# Designing a minibinder against a Thermoproteus GCN5-like N-acetyltransferase

Target, a GCN5-like N-acetyltransferase from Thermoproteus: MVEAEAQGPVVEIGRRYLEKALDILAREYGRALEYARAVVADGLGDVAVALLGGRPIGAEIFYKIRLAVDLCVHYYVAVLREYRRRGVGKILITTVERACKSDAYAATTTEDNAAAKALFGSLGYVGYRWRELDKKTRDVLLRATCGYDDDMIFLKGPAPREVAAEVGDAERFGHRECYLVWLGVRRADV

Starting binder: GYITKEEVIELLEFAIEDFEEEMKEIEEKYENGEIDEEEKIKKQKRAIDKMGRKAYFLLEILK

Co-folded model of the target and the binder:
């Protein structure tokens, strides 16, 4: 407790942290664990964990995908409830930004997630409801993020139309890491 | 691998089931007094938008 506040959390990146990250994510995301697992298992994604005195207190799953530019997606982010509102999410996001070194960055969220909206807004991301984007831009970005369950996308870097000017790898990602994973999850529920 | 057309149809069927269940749950919460009418309408609009996004992209795969 005390040593945690004195040192502050350290973010480590590595696929070896997947199970620790999934433990934290499970408290927030339920079925989303299979989507997080899939991007890492496919070798596309990676894992960031925030460690306080060696204890995992927050996690992020992220990946990089080529569109018209390189896009780094903050796919799942969670901080243990006891450690929220203490800058852990900010440290996770900014560390991943430095590791990705991407032209653009994205995250999707629901409209009622005030904490996520505040976090990304404070980091210079601009939020868009899907209806605010033209059809081509929206379709590419939905495929690239598997963000169909979310109301909004937050973007940092070039304008959305510029980022999504080319489909790039979004079609493959949509099929492999989104649609097929979704199918598997739903078949398991039946 | 890539999802097949038959699997896309299966996903569309699952999406419709999930939408119907979500709409039913929202109505039940309203009837039980857990949410008011404004919150009910807001949740219904979000569910409809979500179903629309899923239906649209699944149809694009079939084309």
């Amino acid at each position: 407790m005390v040593e945690a506040e004195a040192q502050g959390p350290v973010v480590e990146i590595g696929r070896r942290y997947l199970e620790k990250a999934l433990d934290i994510l499970a408290r927030e995301y339920g079925r989303a664990l299979e989507y997080a697992r899939a991007v890492v298992a496919d070798g596309l994604g990676d894992v960031a964990v925030a460690l306080l005195g060696g204890r995992p207190i927050g996690a992020e799953i992220f990946y990089k995908i080529r569109l018209a530019v390189d896009l780094c997606v903050h796919y799942y982010v969670a901080v243990l409830r006891e450690y929220r509102r203490r800058g852990v999410g900010k440290i996770l996001i900014t560390t991943v930004e430095r590791a990705c070194k991407s032209d653009a960055y994205a995250a999707t969220t629901t409209e009622d997630n005030a904490a996520a909206k505040a976090l990304f807004g404070s980091l210079g991301y601009v939020g868009y409801r899907w209806r605010e984007l033209d059809k081509k831009t929206r379709d590419v970005l939905l495929r690239a993020t598997c963000g169909y369950d979310d109301d909004m996308i937050f973007l940092k870097g070039p304008a959305p139309r510029e980022v999504a000017a080319e489909v790039g790898d979004a079609e493959r990602f949509g099929h492999r890491e989104c649609y097929l994973v979704w199918l598997g999850v739903r078949r398991a529920d039946v | 691998g890539y999802i097949t057309k038959e699997e896309v149809i299966e996903l569309l069927e699952f999406a419709i089931e999930d939408f119907e269940e979500e709409m039913k749950e929202i109505e039940e919460k309203y009837e039980n007094g857990e949410i008011d009418e404004e919150e009910k309408i807001k949740k219904q609009k979000r569910a409809i938008d979500k179903m629309g996004r899923k239906a649209y992209f699944l149809l694009e795969i079939l084309k």

The site combines a target helix bearing His175, Tyr179, Trp182, Leu183, Arg186 and Arg187 with a loop from Tyr148 to Asp151 and charged residues around Asp112 and Arg131. The 63-residue binder lays its N-terminal loop and first helix against that target helix, while its second helix spans the loop and charged surroundings. All structures and outcomes here are computed, and none is measured. Each candidate is compared with the incumbent, the best design so far.

## The N-terminal loop and the hydrophobic centre

Candidate 1 changes binder tyrosine 2 to arginine and leucine 11 to alanine, and is predicted to be severely damaging. Tyr2 rests against target Arg172 and His175, whereas arginine finds no lasting partner. Ala11 still meets target Tyr179 and Trp182 but falls short of Leu183, probably leaving nonpolar surface uncovered. Binder Ile3 also loses its backbone hydrogen bond to target His175.

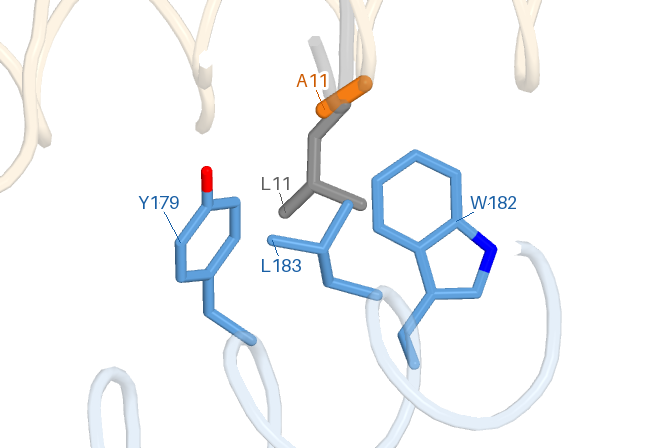
Leucine 11 to alanine, with the old side chain gray, the new one orange, and target Tyr179, Trp182 and Leu183 blue. Throughout, dashed lines are the polar contacts of just the one model drawn; the description keeps to bonds found in a majority of the models.

Candidate 2 pairs isoleucine 3 to proline with leucine 11 to alanine, a combination predicted to be damaging. Pro3 stays against target His175 and Tyr179 but gives up Leu180 and the backbone hydrogen bond, perhaps because proline lacks an amide hydrogen and constrains the loop. Ala11 again misses target Leu183.

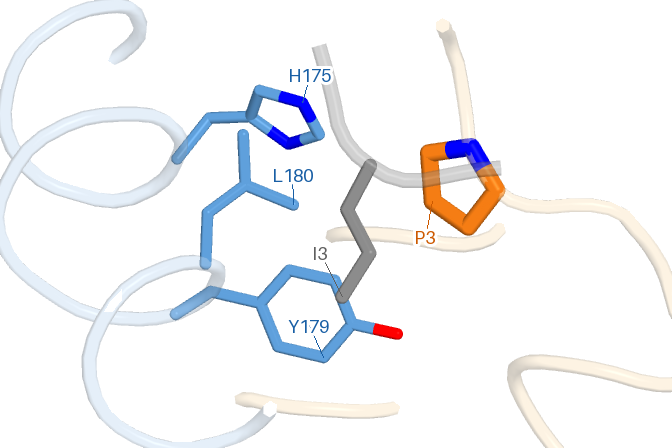
Isoleucine 3 to proline, beside target His175, Tyr179 and Leu180.

In candidate 3, leucine 11 to tyrosine and arginine 53 to tryptophan are predicted to be severely damaging. In the incumbent, Arg53 lies against target Trp130 and hydrogen bonds to the backbone of Tyr148 and Asp150. The altered binder cannot be placed reliably, so its contacts are unknown, though either bulky ring could plausibly disrupt the fit.

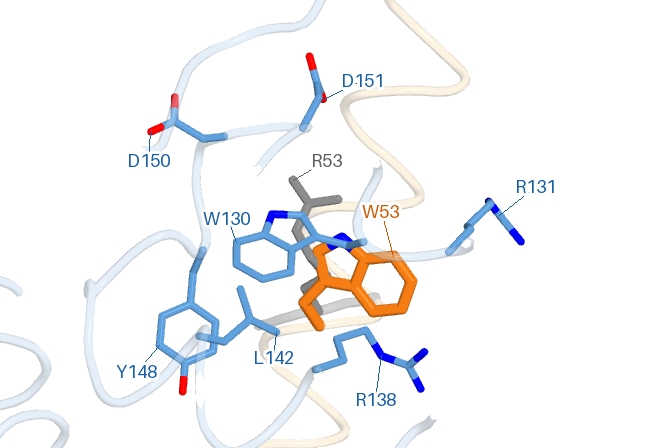
Arginine 53 to tryptophan, with target residues including Trp130, Tyr148 and Asp150.

## The first helix beside target Arg186

Candidate 4 takes phenylalanine 14 to threonine and aspartate 18 to tyrosine, and is predicted to be highly damaging. Phe14 spreads across target Arg186, Arg187 and Val190, while the smaller threonine meets Trp182 and Arg186. Tyr18 trades a salt bridge with target Arg186 for contact with target Arg31. The binder's Ile3 also leaves target His175, suggesting a wider shift.

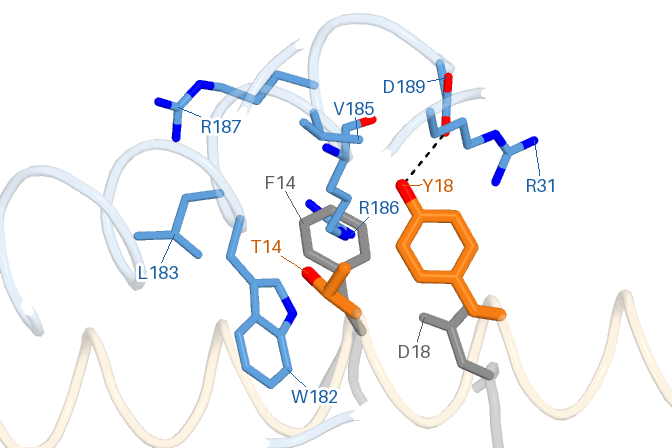
Phenylalanine 14 to threonine and aspartate 18 to tyrosine, near target Arg31, Trp182, Arg186 and Arg187.

Phenylalanine 14 to leucine and alanine 15 to leucine make candidate 5, which is predicted to be severely damaging. Neither leucine keeps a stable hold on the target, so Phe14's contacts disappear along with Ala15's contact with target Trp182. A flat ring may suit the long arginine side chains, and position 15 may have little spare room.

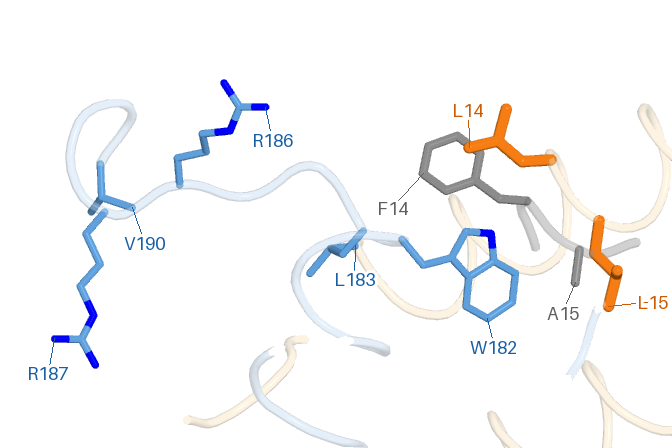
Phenylalanine 14 to leucine and alanine 15 to leucine, with target Trp182, Arg186, Arg187 and Val190.

## The second helix beside target Trp130 and Arg131

Candidate 6, aspartate 49 to glutamate with tyrosine 56 to aspartate, is predicted to be advantageous. The longer Glu49 keeps the salt bridge to target Arg131 and also reaches Arg129. Asp56 gives up tyrosine's hydrogen bond to target Lys135 and sits near the like-charged Asp139, while binder Lys45 approaches target Arg131. These mixed changes do not clearly explain the gain. Both substitutions carry forward in the new incumbent.

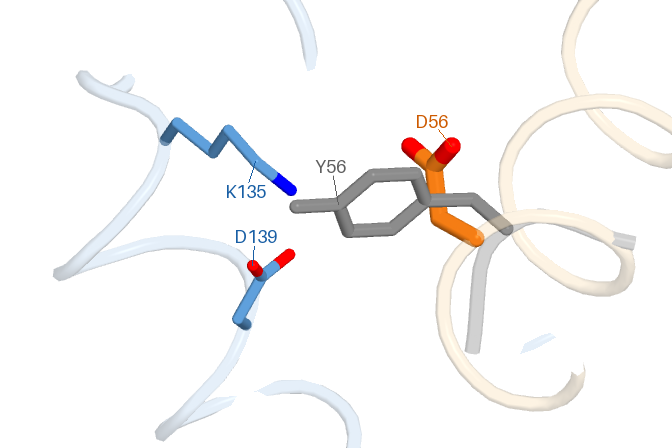
Tyrosine 56 to aspartate, beside target Lys135 and Asp139.

Candidate 7 changes leucine 11 to phenylalanine and arginine 53 to valine, and is predicted to be severely damaging. No dependable arrangement of the complex emerges. Valine cannot reproduce Arg53's side-chain hydrogen bonds to the target loop and may not reach Trp130 or Leu142, but the ring at binder position 11 could also be responsible.

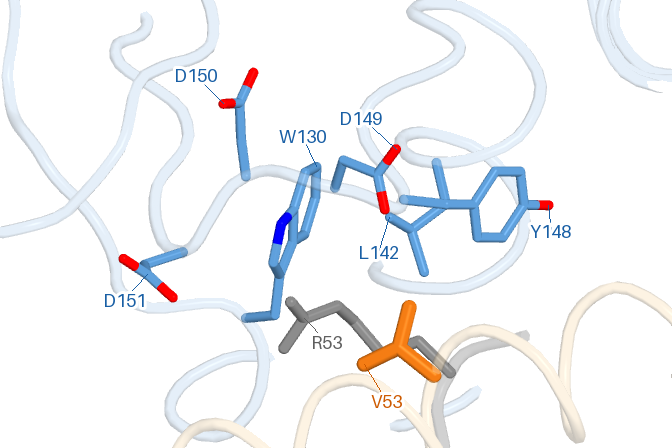
Arginine 53 to valine, with target Trp130, Leu142 and Tyr148 through Asp151.

## Around target Leu183 and Glu111

In candidate 8, glutamate 10 to aspartate and leucine 11 to asparagine are predicted to be highly damaging. Asp10 preserves the salt bridge to target Arg187, but both positions lose Leu183. Asn11 puts a polar amide against target Tyr179 and Trp182, where shedding its water is probably costly. Binder Tyr2 loses its contacts too.

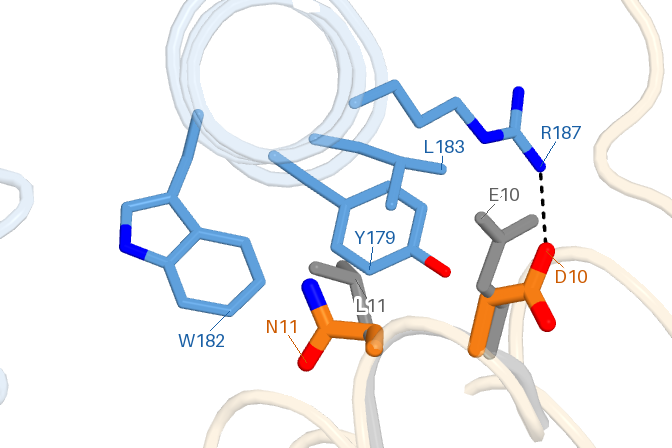
Glutamate 10 to aspartate and leucine 11 to asparagine, with target Tyr179, Trp182, Leu183 and Arg187.

Candidate 9 combines glutamate 7 to glutamine with lysine 42 to histidine and is predicted to be advantageous. Gln7 remains against target Leu183 without the salt bridge to Arg187. His42 hydrogen bonds to target Glu111, where lysine had no regular partner. Binder Arg46 also gains a salt bridge to Glu111, Phe57 reaches target His175, and Asp56 no longer sits close to target Asp139. The benefit may come from this general resettling. This candidate becomes the incumbent.

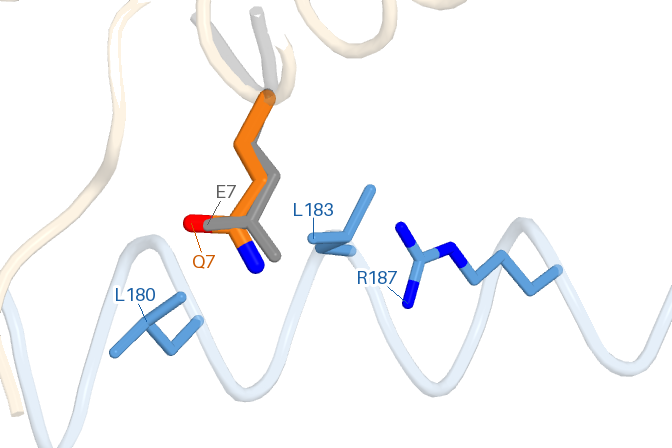
Glutamate 7 to glutamine, beside target Leu180, Leu183 and Arg187.

## The N-terminal loop and the polar rim

Candidate 10, tyrosine 2 to arginine with phenylalanine 14 to leucine, is predicted to be damaging. Arg2 keeps target His175 but loses Arg172, and Leu14 keeps target Arg186 but loses Arg187. Each substitution removes a ring from beside a target arginine, which suggests that aromatic faces suit these spots.

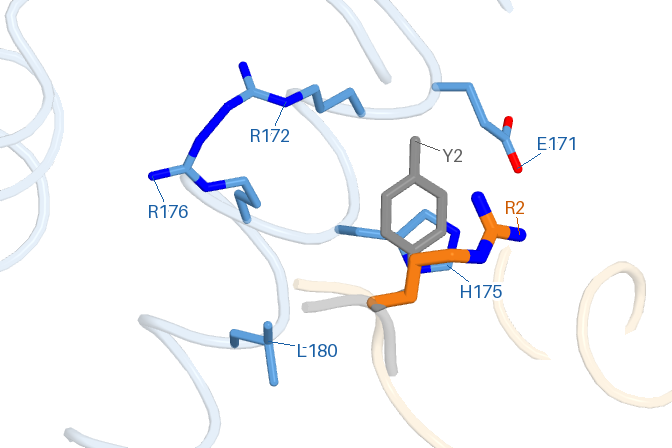
Tyrosine 2 to arginine, with target residues including Arg172 and His175.

Isoleucine 3 to leucine and histidine 42 to arginine, in candidate 11, are predicted to be tolerated, with essentially no change. Leu3 reproduces isoleucine's contacts with target His175, Tyr179 and Leu180, including the backbone hydrogen bond. Arg42 drops the hydrogen bond to target Glu111 at no evident cost. The incumbent stays.

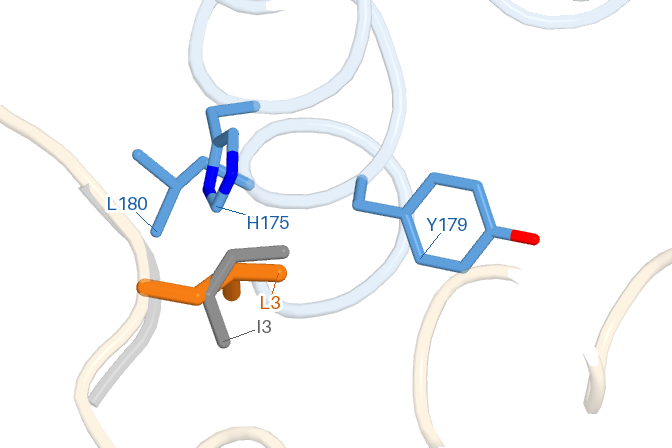
Isoleucine 3 to leucine, beside target His175, Tyr179 and Leu180.

Candidate 12 returns histidine 42 to lysine and glutamate 49 to aspartate, and is predicted to be tolerated, about level with the incumbent. Asp49 still pairs with target Arg131, while binder positions 42 and 46 both let go of target Glu111. The earlier gains therefore may not depend on His42 or Glu49, although neither Gln7 nor Asp56 is tested alone. The incumbent is retained.

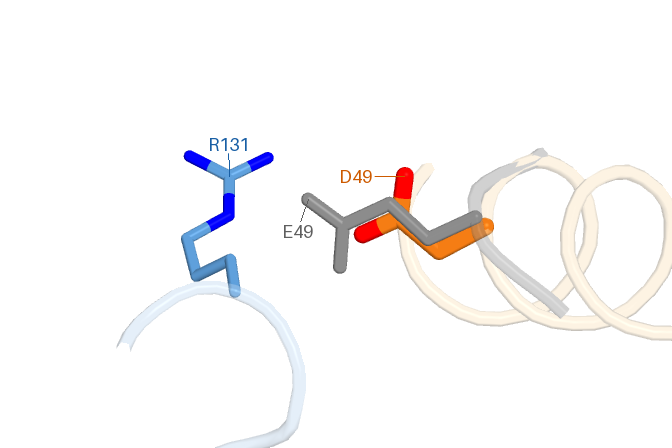
Glutamate 49 to aspartate, beside target Arg131.

## Along the target helix from Glu171 to Arg187

Candidate 13 changes leucine 11 to valine and isoleucine 61 to tyrosine, and is predicted to be damaging. Val11 touches the same target residues as leucine. Tyr61 keeps isoleucine's contact with target His175 and adds hydrogen bonds to it and Glu171. These local contacts do not explain the setback. The cost may lie elsewhere, as binder Ile3 loses target Tyr179, Ala15 loses Trp182, and Lys54 loses its backbone hydrogen bond to Tyr179.

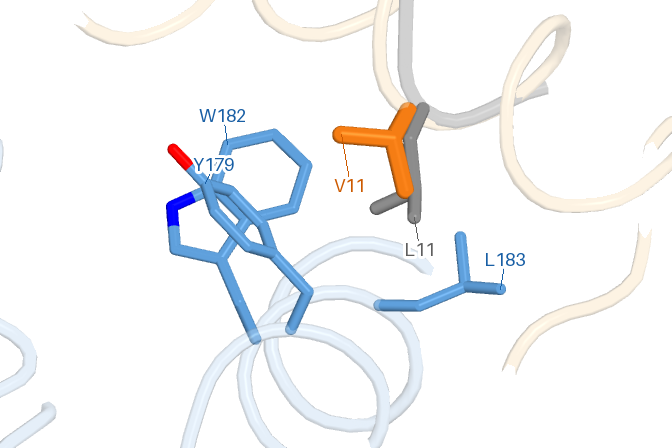
Leucine 11 to valine, with target Tyr179, Trp182 and Leu183.

In candidate 14, glutamine 7 to tyrosine and histidine 42 to glutamate are predicted to be damaging. Tyr7 keeps target Leu183 and adds Arg187, while Glu42 loses the bond to target Glu111, whose charge it shares. Binder Tyr2 comes away from the target and Ile3 loses its backbone hydrogen bond, so the larger ring may be displacing the neighbouring loop.

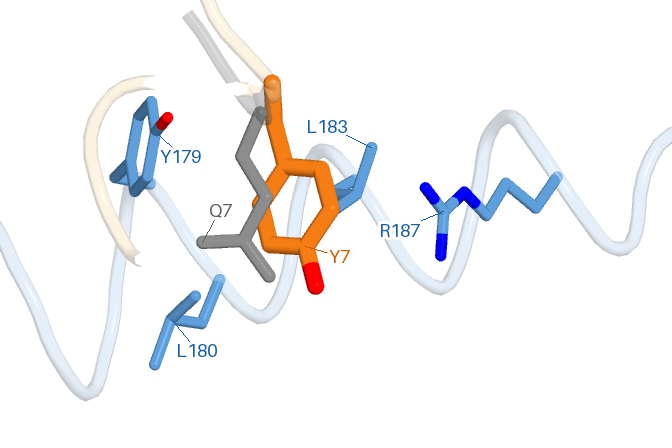
Glutamine 7 to tyrosine, with target Tyr179, Leu180, Leu183 and Arg187.

Candidate 15 takes lysine 54 to tyrosine and leucine 58 to tyrosine, a pair predicted to be damaging. Tyr54 stays against target Tyr148 and Trp182, but the salt bridge to Asp149 becomes a hydrogen bond and the backbone bond to Tyr179 disappears. Leu58 rests on target Tyr179, whereas Tyr58 only grazes Trp182. Lost charge pairing and a poorer fit may both contribute.

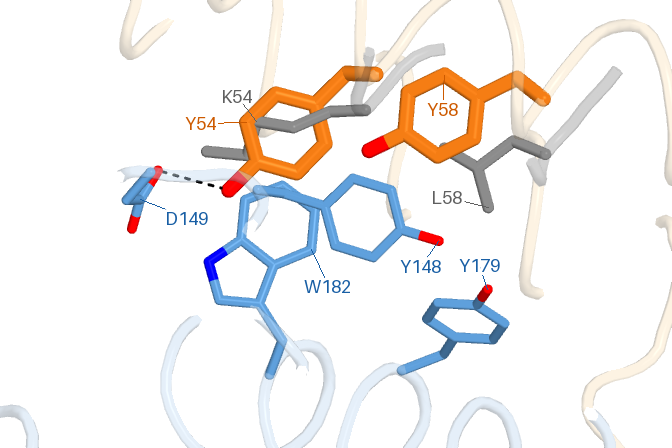
Lysine 54 to tyrosine and leucine 58 to tyrosine, with target Tyr148, Asp149, Tyr179 and Trp182.

## The whole interface

The best design overall is candidate 9: GYITKEQVIELLEFAIEDFEEEMKEIEEKYENGEIDEEEKIHKQKRAIEKMGRKADFLLEILK

It carries glutamate 7 to glutamine, lysine 42 to histidine, aspartate 49 to glutamate and tyrosine 56 to aspartate. It is predicted to improve on the start, and its interface is modelled with confidence.

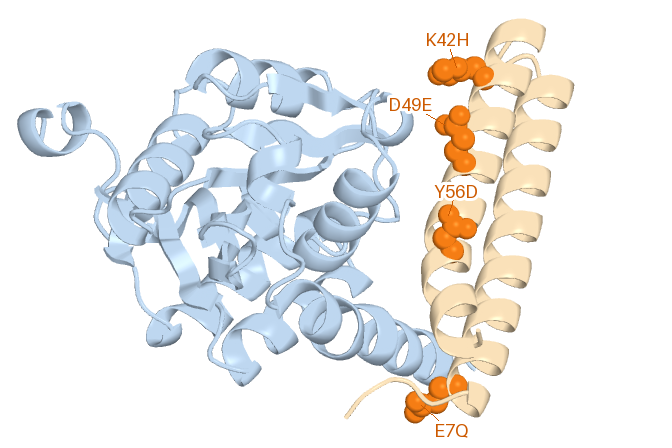
The final complex, with the target pale blue, the binder pale orange and side chains that differ from the start as orange spheres.

Because substitutions come in pairs, preferences at single positions are inferences. The predictions favor leucine at binder position 11 against target Tyr179, Trp182 and Leu183, a small residue at 15, and aromatic rings at 2 and 14 beside target arginines. Position 3 suits isoleucine or leucine, with its backbone bonded to target His175.

They also favor binder Arg53 and Lys54 at the target's acidic loop, an acid at 18 facing target Arg186, and either acid at 49 facing target Arg131. Binder Gln7 and Asp56 are worth keeping, while position 42 accepts histidine, lysine or arginine. The predictions argue against replacing Leu11 with smaller, polar or aromatic residues, putting proline at 3, and adding tyrosines whose new contacts come at the expense of existing ones along the target helix.